An antibody Fv on a winged helix-turn-helix domain, one swap at a time

The target was a winged helix-turn-helix domain-containing protein from Bacillota, possibly one domain of a longer chain. Folds of this family commonly bind DNA. The binder was an antibody Fv, a heavy and a light variable domain, whose residues carry the prefixes H: and L: below. Residues without a prefix belong to the target, and numbering runs sequentially along each chain shown.

Target sequence: MEGKEVNLTVTEYKLLEILAKNKGKVITKDRLLDKVWDSNGNFVDENTLSVNIRRLRKKIEKDSKKPEYIITVFGIGYTFGE

Starting binder sequence: VH: QVQLQESGPGLVKPSETLSLTCTVSGGSILSKNYDWGWIRQPPGKGLEWIGSIFHDGSTYYNPSLKSRVTISVDTSKNQFSLKMNSMTAADTAVYYCARGDYIYDESGLWVSPNLFVYWGQGTLVTVSS VL: QSALTQPPSVSGAPGQRVAISCTGSSANIGLRNNVHWYQQLPRTAPKLLIYGNSNRPSGVPDRFSGSQSGTSASLVITGLQPEDEADYFCQSLRIREQSVVFGTGTKVTVL

Backbone model:
Amino acid sequence: MEGKEVNLTVTEYKLLEILAKNKGKVITKDRLLDKVWDSNGNFVDENTLSVNIRRLRKKIEKDSKKPEYIITVFGIGYTFGE
Amino acid sequence: QVQLQESGPGLVKPSETLSLTCTVSGGSILSKNYDWGWIRQPPGKGLEWIGSIFHDGSTYYNPSLKSRVTISVDTSKNQFSLKMNSMTAADTAVYYCARGDYIYDESGLWVSPNLFVYWGQGTLVTVSS
Amino acid sequence: QSALTQPPSVSGAPGQRVAISCTGSSANIGLRNNVHWYQQLPRTAPKLLIYGNSNRPSGVPDRFSGSQSGTSASLVITGLQPEDEADYFCQSLRIREQSVVFGTGTKVTVL
């Protein structure tokens, strides 16, 4: 992680934390939605997740189109690399 | 119990487009816990994954084939399909459709897709003039 | 593209033990990537034999076992039977490339 003066939203931080805490595992989209948003009774969909993943990648990846940290795993979820 | 059946032409002319359909029975193609794949096998050779489509509509393809392959679903017919452009003799193969299952660990956090548990019987596609 | 490497063939007499290797790299076999094995009898579709490195689906005899170590996996058949004569393929994922890879295949011959 480039990791010093990156301004993450609360949502982006929770996403990064959950993925980094579970390095080496693939976290499903449903699980990410449940852990990041649904704890407050808010209903969000997979589009909201993908938008926040894109924003997070733009902030922490050297090239957001070739991510090294936030890795997509097919259509099921995400994993944390490196 | 889930069954898959390939259908389509057995003969395709060089440079033309192959269209195959896989009809799924005994389960819904809309289920969140599965992916749907196409795999081929040239006569006497090994298995080659062509691509898969997931519940969210996202598609993933073998990089060597990606430029000429499209996988799609027809939810009203409980089917998924393969189109492959610019066919050549090297594309002669048995084409299989398959359901990919997900494997979860005890925590439910570790998941791996593309475990091909159910396969169609296969259909031979010959590319010849 | 980067297939998993298997020996082209192995053979054994009935009752013997045979082993089939599946050699990959850190890109396709390791902590994030389980290896699956398929048996393909002549003129039939592949059938799942071993999943998640070492698990047997219901109906698969316990003489089939799988293991994974480092960037390699192994399928072992003990008590080899004539009906085990088939092609065997390993399979894993290249997660960063979002692609599925199969092994080159091994023909098992029962002498």

The structures and the outcomes described here were all computed from predicted models of the interface; none was measured.

The site combined a greasy surface with a charged one. Phe74, Gly75 and Ile76 formed the greasy part, with Val26 and Ile27 in a nearby loop. Around them lay the basic residues Lys25, Lys29, Arg31 and Lys35, and one acidic residue, Asp30. In the starting model, H:Trp49, H:Phe54, H:Tyr60 and L:Leu93 all lay against Phe74. Salt bridges joined H:Lys32 to Asp30, H:Asp56 to Lys29 and H:Asp105 to Lys25. From the third heavy-chain loop, H:Val111 reached Val26, Thr28 and Ile76. This design was the first reference.

The first candidate carried two swaps, H:lysine 32 to aspartate and H:valine 111 to glutamine. Owing to them, the complex was predicted to weaken, and the reference stood. H:Lys32, in the first heavy-chain loop, had paired with Asp30, while H:Val111 had packed against Val26, Thr28 and Ile76. The variant's pose was too uncertain to show what replaced those contacts. A likely reason is that one swap set an acid near an acid and the other put a polar group on a greasy patch, though the two effects cannot be separated.

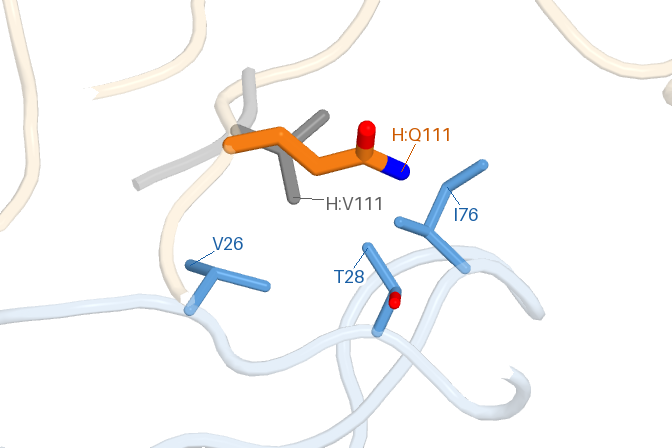
Close-up of H:valine 111 to glutamine, with the old side chain gray, the new one orange, and the target's Val26, Thr28 and Ile76 blue. These views use one predicted model apiece and draw its polar contacts as dashes; the description keeps to bonds found in a majority of the models.

Next came H:asparagine 33 to tyrosine, in the first heavy-chain loop. In terms of predicted binding, this swap was an improvement over the reference, and it was carried forward. Neither the old side chain nor the new one held a steady target contact. The changes appeared elsewhere: H:Tyr104 now packed on Thr28 and Arg31, and the backbone of H:Gly108 hydrogen-bonded to Arg31, while H:Pro113 lost Phe74 and L:Gln98 lost Thr72. The benefit may have been indirect, but the contacts do not show how it arose.

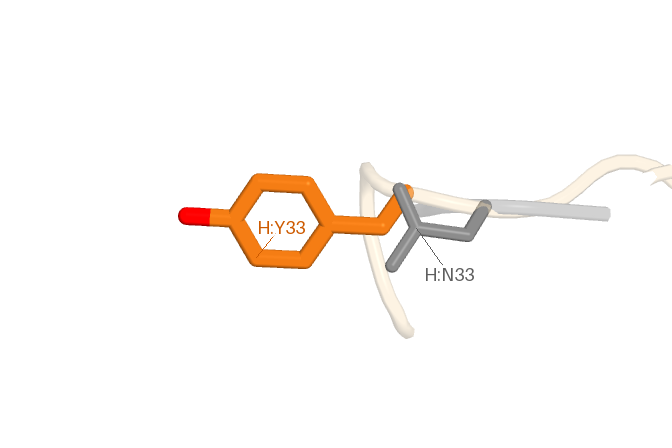
Close-up of H:asparagine 33 to tyrosine, with no target residue close enough to be drawn.

The following candidate changed L:leucine 31 to asparagine, in the first light-chain loop. The computed affinity of this variant, set against the reference, came out far behind, so the swap was dropped. L:Leu31 had only grazed Gly24, and the variant gave no pose firm enough to read. So slight a contact does not account for so large a predicted loss.

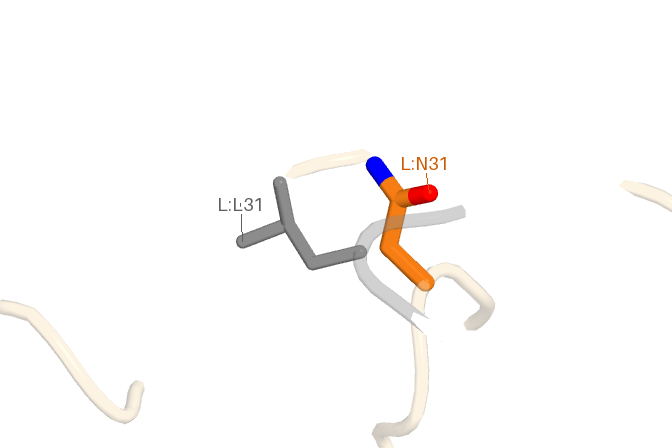
Close-up of L:leucine 31 to asparagine, with no target residue close enough to be drawn.

What was modeled next was H:tyrosine 104 to phenylalanine together with L:valine 100 to isoleucine, and the pair appeared to enhance predicted binding to the target. Both were carried forward. At position 104, in the third heavy-chain loop, the hydrogen bond to Thr28 disappeared but the packing on Thr28 and Arg31 remained. L:Ile100 made the same marginal contact with Phe74 as the valine had. H:Tyr33 now packed on Asp30 and hydrogen-bonded to both Asp30 and Arg31, while H:Trp49 left Phe74. The new polar contacts may have outweighed the lost ones; which swap mattered was not resolved.

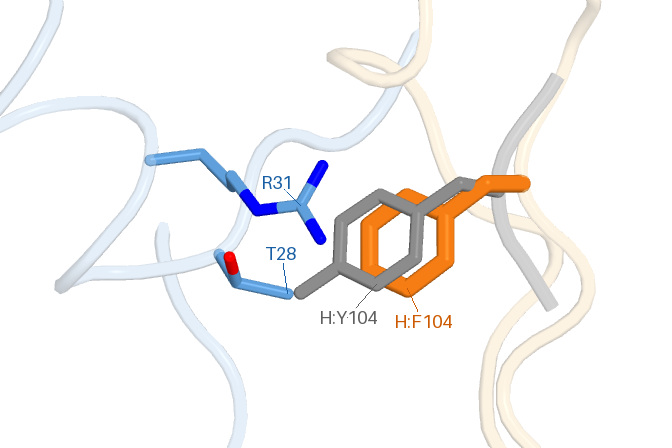
Close-up of H:tyrosine 104 to phenylalanine beside the target's Thr28 and Arg31.

The next candidate paired H:leucine 109 to arginine with L:arginine 32 to leucine. The two mutations severely compromised predicted affinity for the target, and the reference was kept. H:Leu109 had packed on Lys35; H:Arg109 instead hydrogen-bonded to Asn22 and packed on Asn22, Ile27 and Arg31, close to the like charge of Lys25. L:Leu32 exchanged a slight touch on Gly24 and Gly81 for packing on Val26 and Thr79. H:Tyr33 lost its packing on Asp30 and its bond to Arg31, and H:Asp56 lost its salt bridge with Lys29. Added positive charge in a basic region is a plausible cause, but the light-chain swap may have contributed.

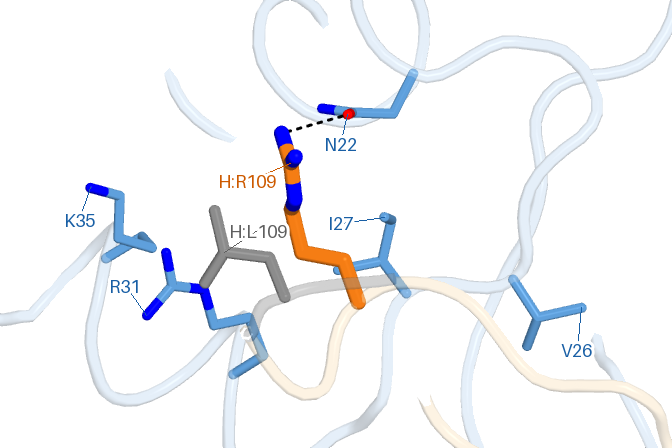
Close-up of H:leucine 109 to arginine beside the target's Asn22, Val26, Ile27, Arg31 and Lys35.

H:tyrosine 102 to leucine was then tried alone, in the third heavy-chain loop. Against the reference, the variant tied on predicted affinity and was not adopted. Tyrosine had packed on Ile76, and leucine did the same. Both side chains can offer a nonpolar surface to isoleucine, which probably explains the even result.

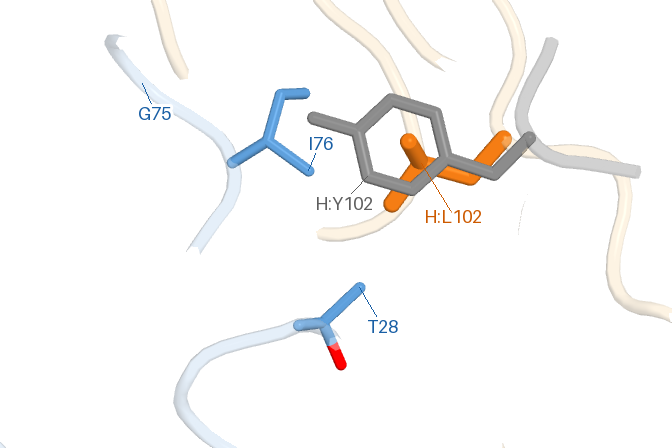
Close-up of H:tyrosine 102 to leucine beside the target's Thr28, Gly75 and Ile76.

Another pair followed, H:leucine 109 to arginine and L:glutamine 98 to aspartate. Owing to these swaps, the complex was predicted to weaken greatly, and the reference remained in place. H:Leu109 had packed on Lys35 and L:Gln98, in the third light-chain loop, on Phe74. No dependable pose emerged for the variant, so its own contacts cannot be described. Arginine again brought positive charge towards basic residues, and aspartate brought a charge to an aromatic ring; either or both could have done the harm.

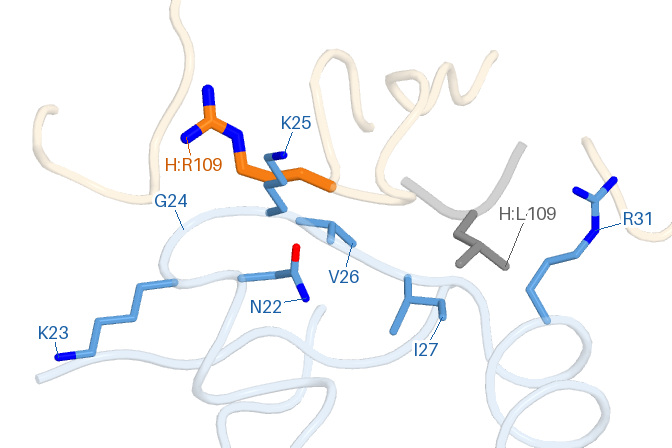
Close-up of H:leucine 109 to arginine, the variant laid onto the earlier design's pose, beside the target's Asn22, Lys23, Gly24, Lys25, Val26, Ile27 and Arg31.

The third light-chain loop was changed again with L:leucine 93 to phenylalanine and L:glutamine 98 to leucine. In terms of predicted binding, the pair was neither a gain nor a loss relative to the reference, which stayed unchanged. L:Leu93 had packed on Phe74, whereas L:Phe93 only brushed Val73. L:Leu98 kept the packing on Phe74 that glutamine had made. Hydrogen bonds from H:Tyr33 to Arg31 and from L:Arg96 to the backbone of Pro67 were lost. The retained nonpolar contact may have offset these losses.

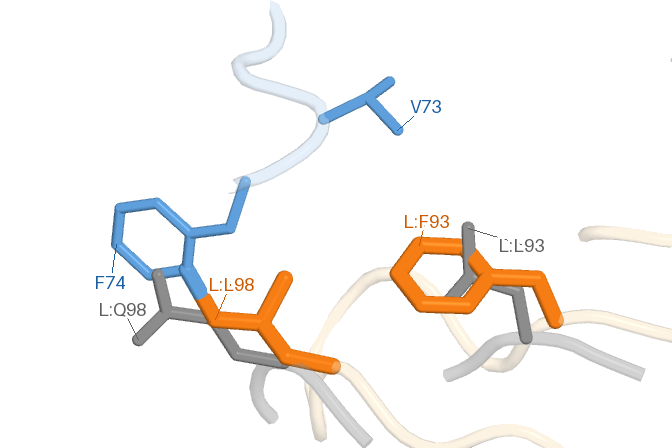
Close-up of L:glutamine 98 to leucine and L:leucine 93 to phenylalanine beside the target's Val73 and Phe74.

The next candidate joined H:glutamate 106 to lysine with L:leucine 31 to asparagine, the latter now in a changed background. The computed affinity of the double variant, set against the reference, came out ahead, and both swaps were carried forward. Position 106, in the third heavy-chain loop, had no steady target contact before or after. L:Asn31 lightly touched Lys23 and Gly24, where leucine had touched only Gly24. Elsewhere, L:Arg32 gained a hydrogen bond to Thr79 and L:Ile95 packed on Val73. Those gains may have helped, but they do not reveal which swap was responsible, or why asparagine fared differently here.

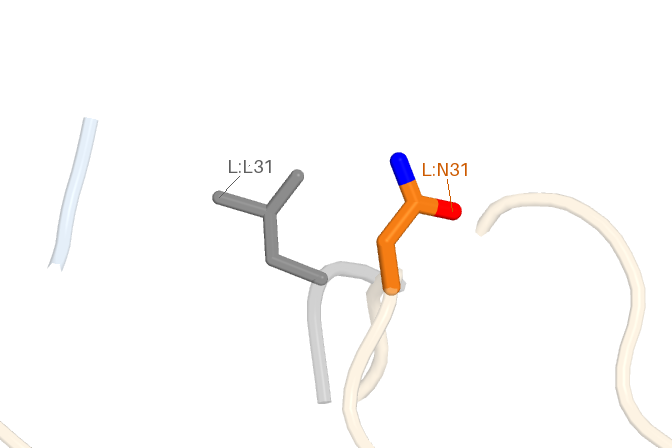
Close-up of L:leucine 31 to asparagine, the old binder laid onto the new pose, with no target residue close enough to be drawn.

What was modeled next was H:tyrosine 102 to glycine with H:phenylalanine 104 to tyrosine, and the pair appeared to impair predicted binding to the target severely. The reference was retained. H:Tyr102 had packed on Thr28 and Ile76, and H:Phe104 on Thr28 and Arg31; the variant's placement was too uncertain for a comparison. Glycine has no side chain to cover Ile76, which makes it the likelier culprit, since tyrosine had already served at 104 in an earlier reference. The pair was not split to check.

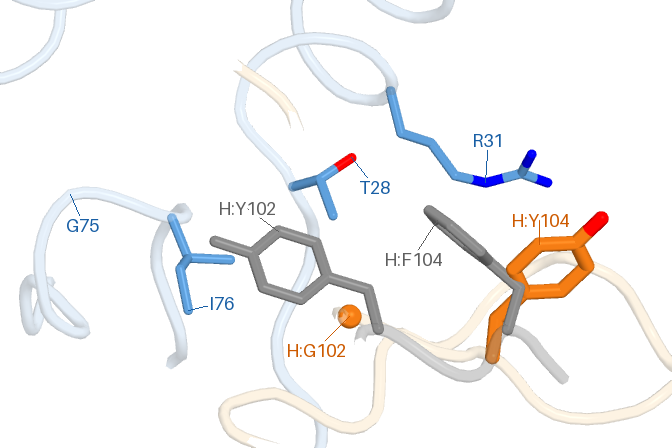
Close-up of H:tyrosine 102 to glycine and H:phenylalanine 104 to tyrosine beside the target's Thr28, Arg31, Gly75 and Ile76.

L:leucine 93 to glutamate was tested by itself. The mutation greatly compromised predicted affinity for the target, and it was discarded. Leucine had packed on Phe74; glutamate hardly met it. H:Asp105 gained a salt bridge with Lys25, but L:Arg96 lost its hydrogen bond to the backbone of Pro67. The probable reason is that a charged side chain is a poor substitute for a greasy one against an aromatic ring.

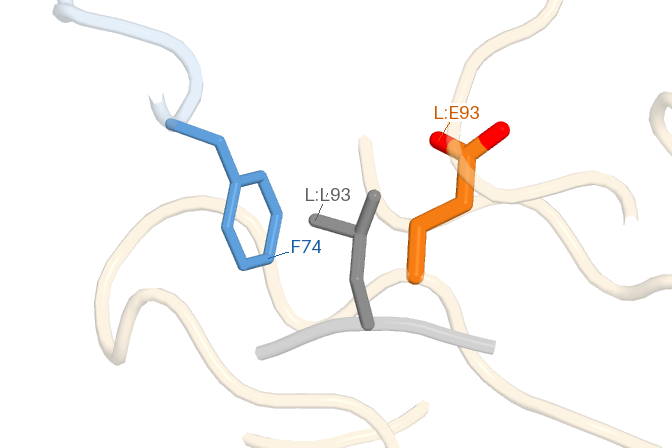
Close-up of L:leucine 93 to glutamate beside the target's Phe74.

Two swaps in the third heavy-chain loop came next, H:phenylalanine 104 to asparagine and H:asparagine 114 to phenylalanine. Against the reference, the double variant lost on predicted affinity, and neither was kept. H:Asn104 lost the packing on Thr28 and Arg31, whereas H:Phe114 held Phe74 and added Ile76. H:Leu109 gained Arg31 and L:Ile100 gained Phe74, but H:Tyr33 lost its contacts with Asp30 and Arg31. The loss of an aromatic surface at 104 may have outweighed the added packing, although the pair leaves this unproven.

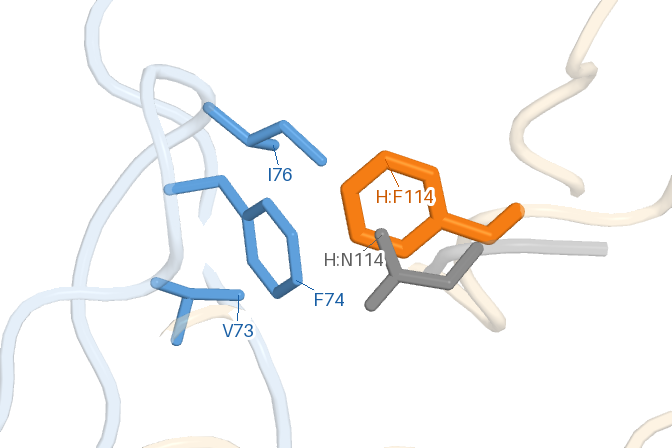
Close-up of H:asparagine 114 to phenylalanine beside the target's Val73, Phe74 and Ile76.

The following candidate changed L:arginine 96 to lysine, in the third light-chain loop. Even with this swap, the complex was predicted to stay as strong as before, and the reference did not change. Arginine had hydrogen-bonded to the backbone of Pro67 and Glu68 and packed on Ile71; lysine held no steady contact. Positive charge was preserved, but the contacts alone would have suggested a loss, so they do not explain the tie.

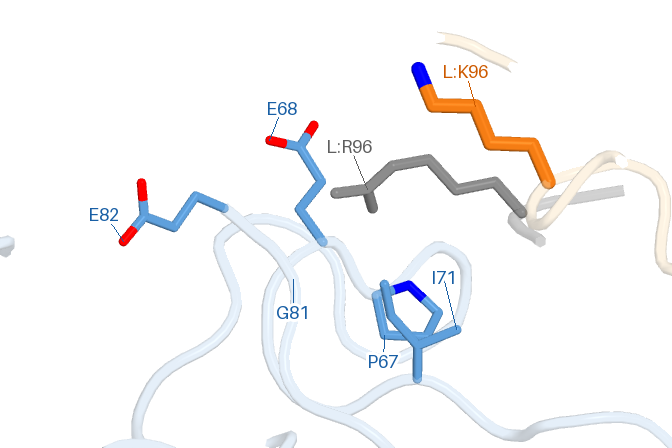
Close-up of L:arginine 96 to lysine beside the target's Pro67, Glu68, Ile71, Gly81 and Glu82.

H:phenylalanine 54 to tyrosine and H:asparagine 114 to lysine were then combined. In terms of predicted binding, the two were neither a gain nor a loss relative to the reference, and they were left out. H:Tyr54, in the second heavy-chain loop, kept Phe74 and Gly75 but gave up Ile76, which H:Lys114 now covered alongside Phe74. H:Leu109 gained Arg31 and L:Ile95 gained Ile71. Against that, H:Tyr33 lost Arg31, H:Asp56 lost its salt bridge with Lys29, and L:Arg32 lost Thr79. Gains and losses may simply have balanced.

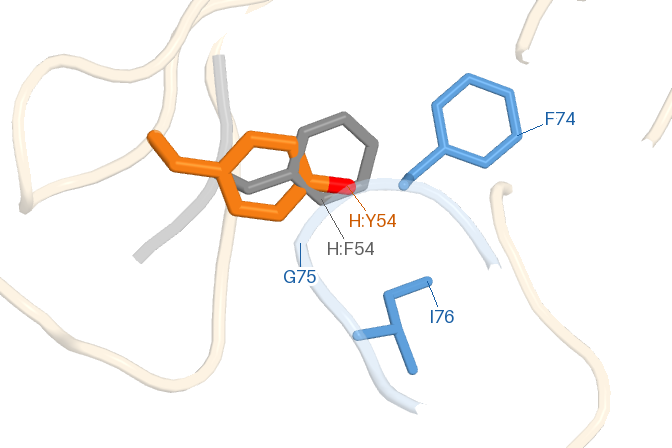
Close-up of H:phenylalanine 54 to tyrosine beside the target's Phe74, Gly75 and Ile76.

L:serine 99 to methionine was tried alone, also in the third light-chain loop. The computed affinity of the variant, set against the reference, came out even, and serine stayed. Both side chains met Phe74 only at the margin. The larger nonpolar group apparently found little extra surface to cover.

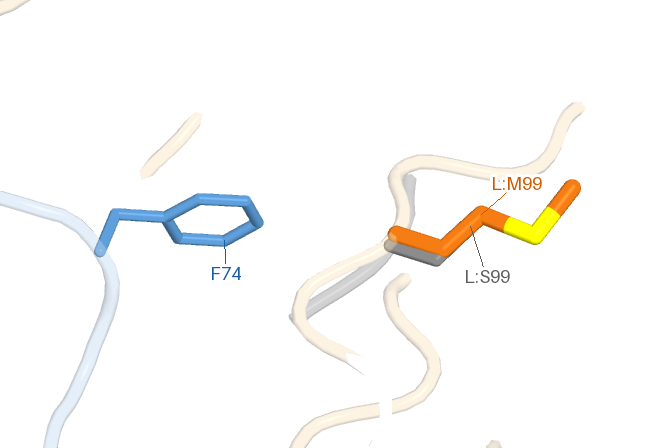
Close-up of L:serine 99 to methionine beside the target's Phe74.

The next candidate brought back H:tyrosine 102 to leucine, now with H:serine 112 to threonine. What was modeled here appeared to enhance predicted binding to the target, and both swaps were carried forward. H:Leu102 kept Ile76 but gave up Thr28, position 112 had no steady target contact with either residue, and H:Pro113 lost Val26. The contacts therefore do not explain the gain. Leucine alone had tied in an earlier background, so the threonine, the combination or the altered background could be responsible.

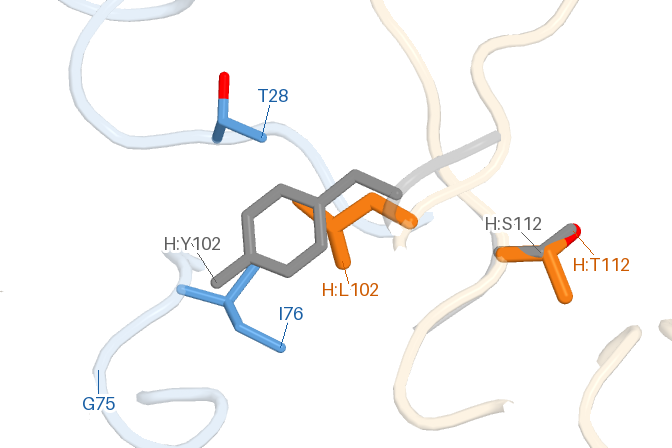
Close-up of H:tyrosine 102 to leucine and H:serine 112 to threonine beside the target's Thr28, Gly75 and Ile76.

No later candidate followed, so this last reference was the overall best. It differed from the start by H:Tyr33, H:Leu102, H:Phe104, H:Lys106, H:Thr112, L:Asn31 and L:Ile100. Its predicted binding was far better than that of the starting design, though confidence in the modeled interface was only moderate.

Final binder sequence: VH: QVQLQESGPGLVKPSETLSLTCTVSGGSILSKYYDWGWIRQPPGKGLEWIGSIFHDGSTYYNPSLKSRVTISVDTSKNQFSLKMNSMTAADTAVYYCARGDLIFDKSGLWVTPNLFVYWGQGTLVTVSS VL: QSALTQPPSVSGAPGQRVAISCTGSSANIGNRNNVHWYQQLPRTAPKLLIYGNSNRPSGVPDRFSGSQSGTSASLVITGLQPEDEADYFCQSLRIREQSIVFGTGTKVTVL

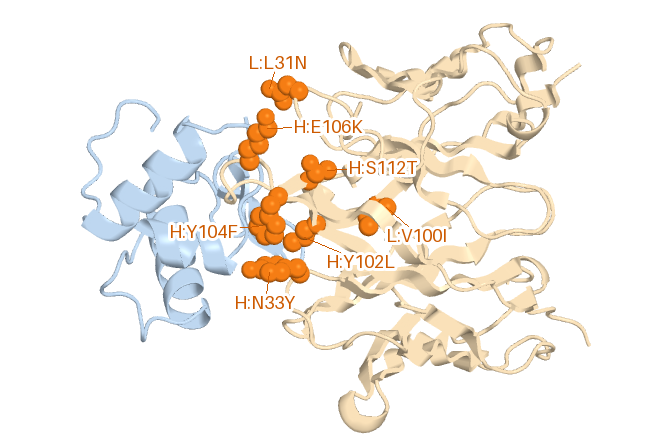
The whole final complex, with the target pale blue, the binder pale orange, and the side chains that differ from the start shown as orange spheres.

The predictions favor a binder that covers the greasy surface and matches the charges around it. Around Phe74, L:93 should be nonpolar: leucine served well, phenylalanine was tolerated in a pair, and glutamate alone was very costly. L:98 accepted glutamine or, in a pair, leucine; aspartate appeared only in a failing pair. H:54 can be phenylalanine and probably tyrosine.

Over Ile76, H:102 needs a side chain with nonpolar surface, either leucine or tyrosine, and glycine is best avoided. An aromatic residue at H:104 suits Thr28 and Arg31, whereas asparagine there belonged to a losing pair. H:Val111 is worth keeping nonpolar beside Val26, though its replacement was tested only alongside another swap.

For charge, H:Lys32 suits Asp30 and H:Asp56 suits Lys29, although the latter was never itself changed. Tyrosine at H:33 has the clearest support of any gain, because it was tested alone. Arginine at H:109 is best avoided near Lys25, Arg31 and Lys35: both pairs containing it fell far behind, though it was never isolated. L:96 accepted arginine or lysine, and L:99 was indifferent to serine or methionine. L:31 calls for caution, since asparagine failed in one background and belonged to a winning pair in another.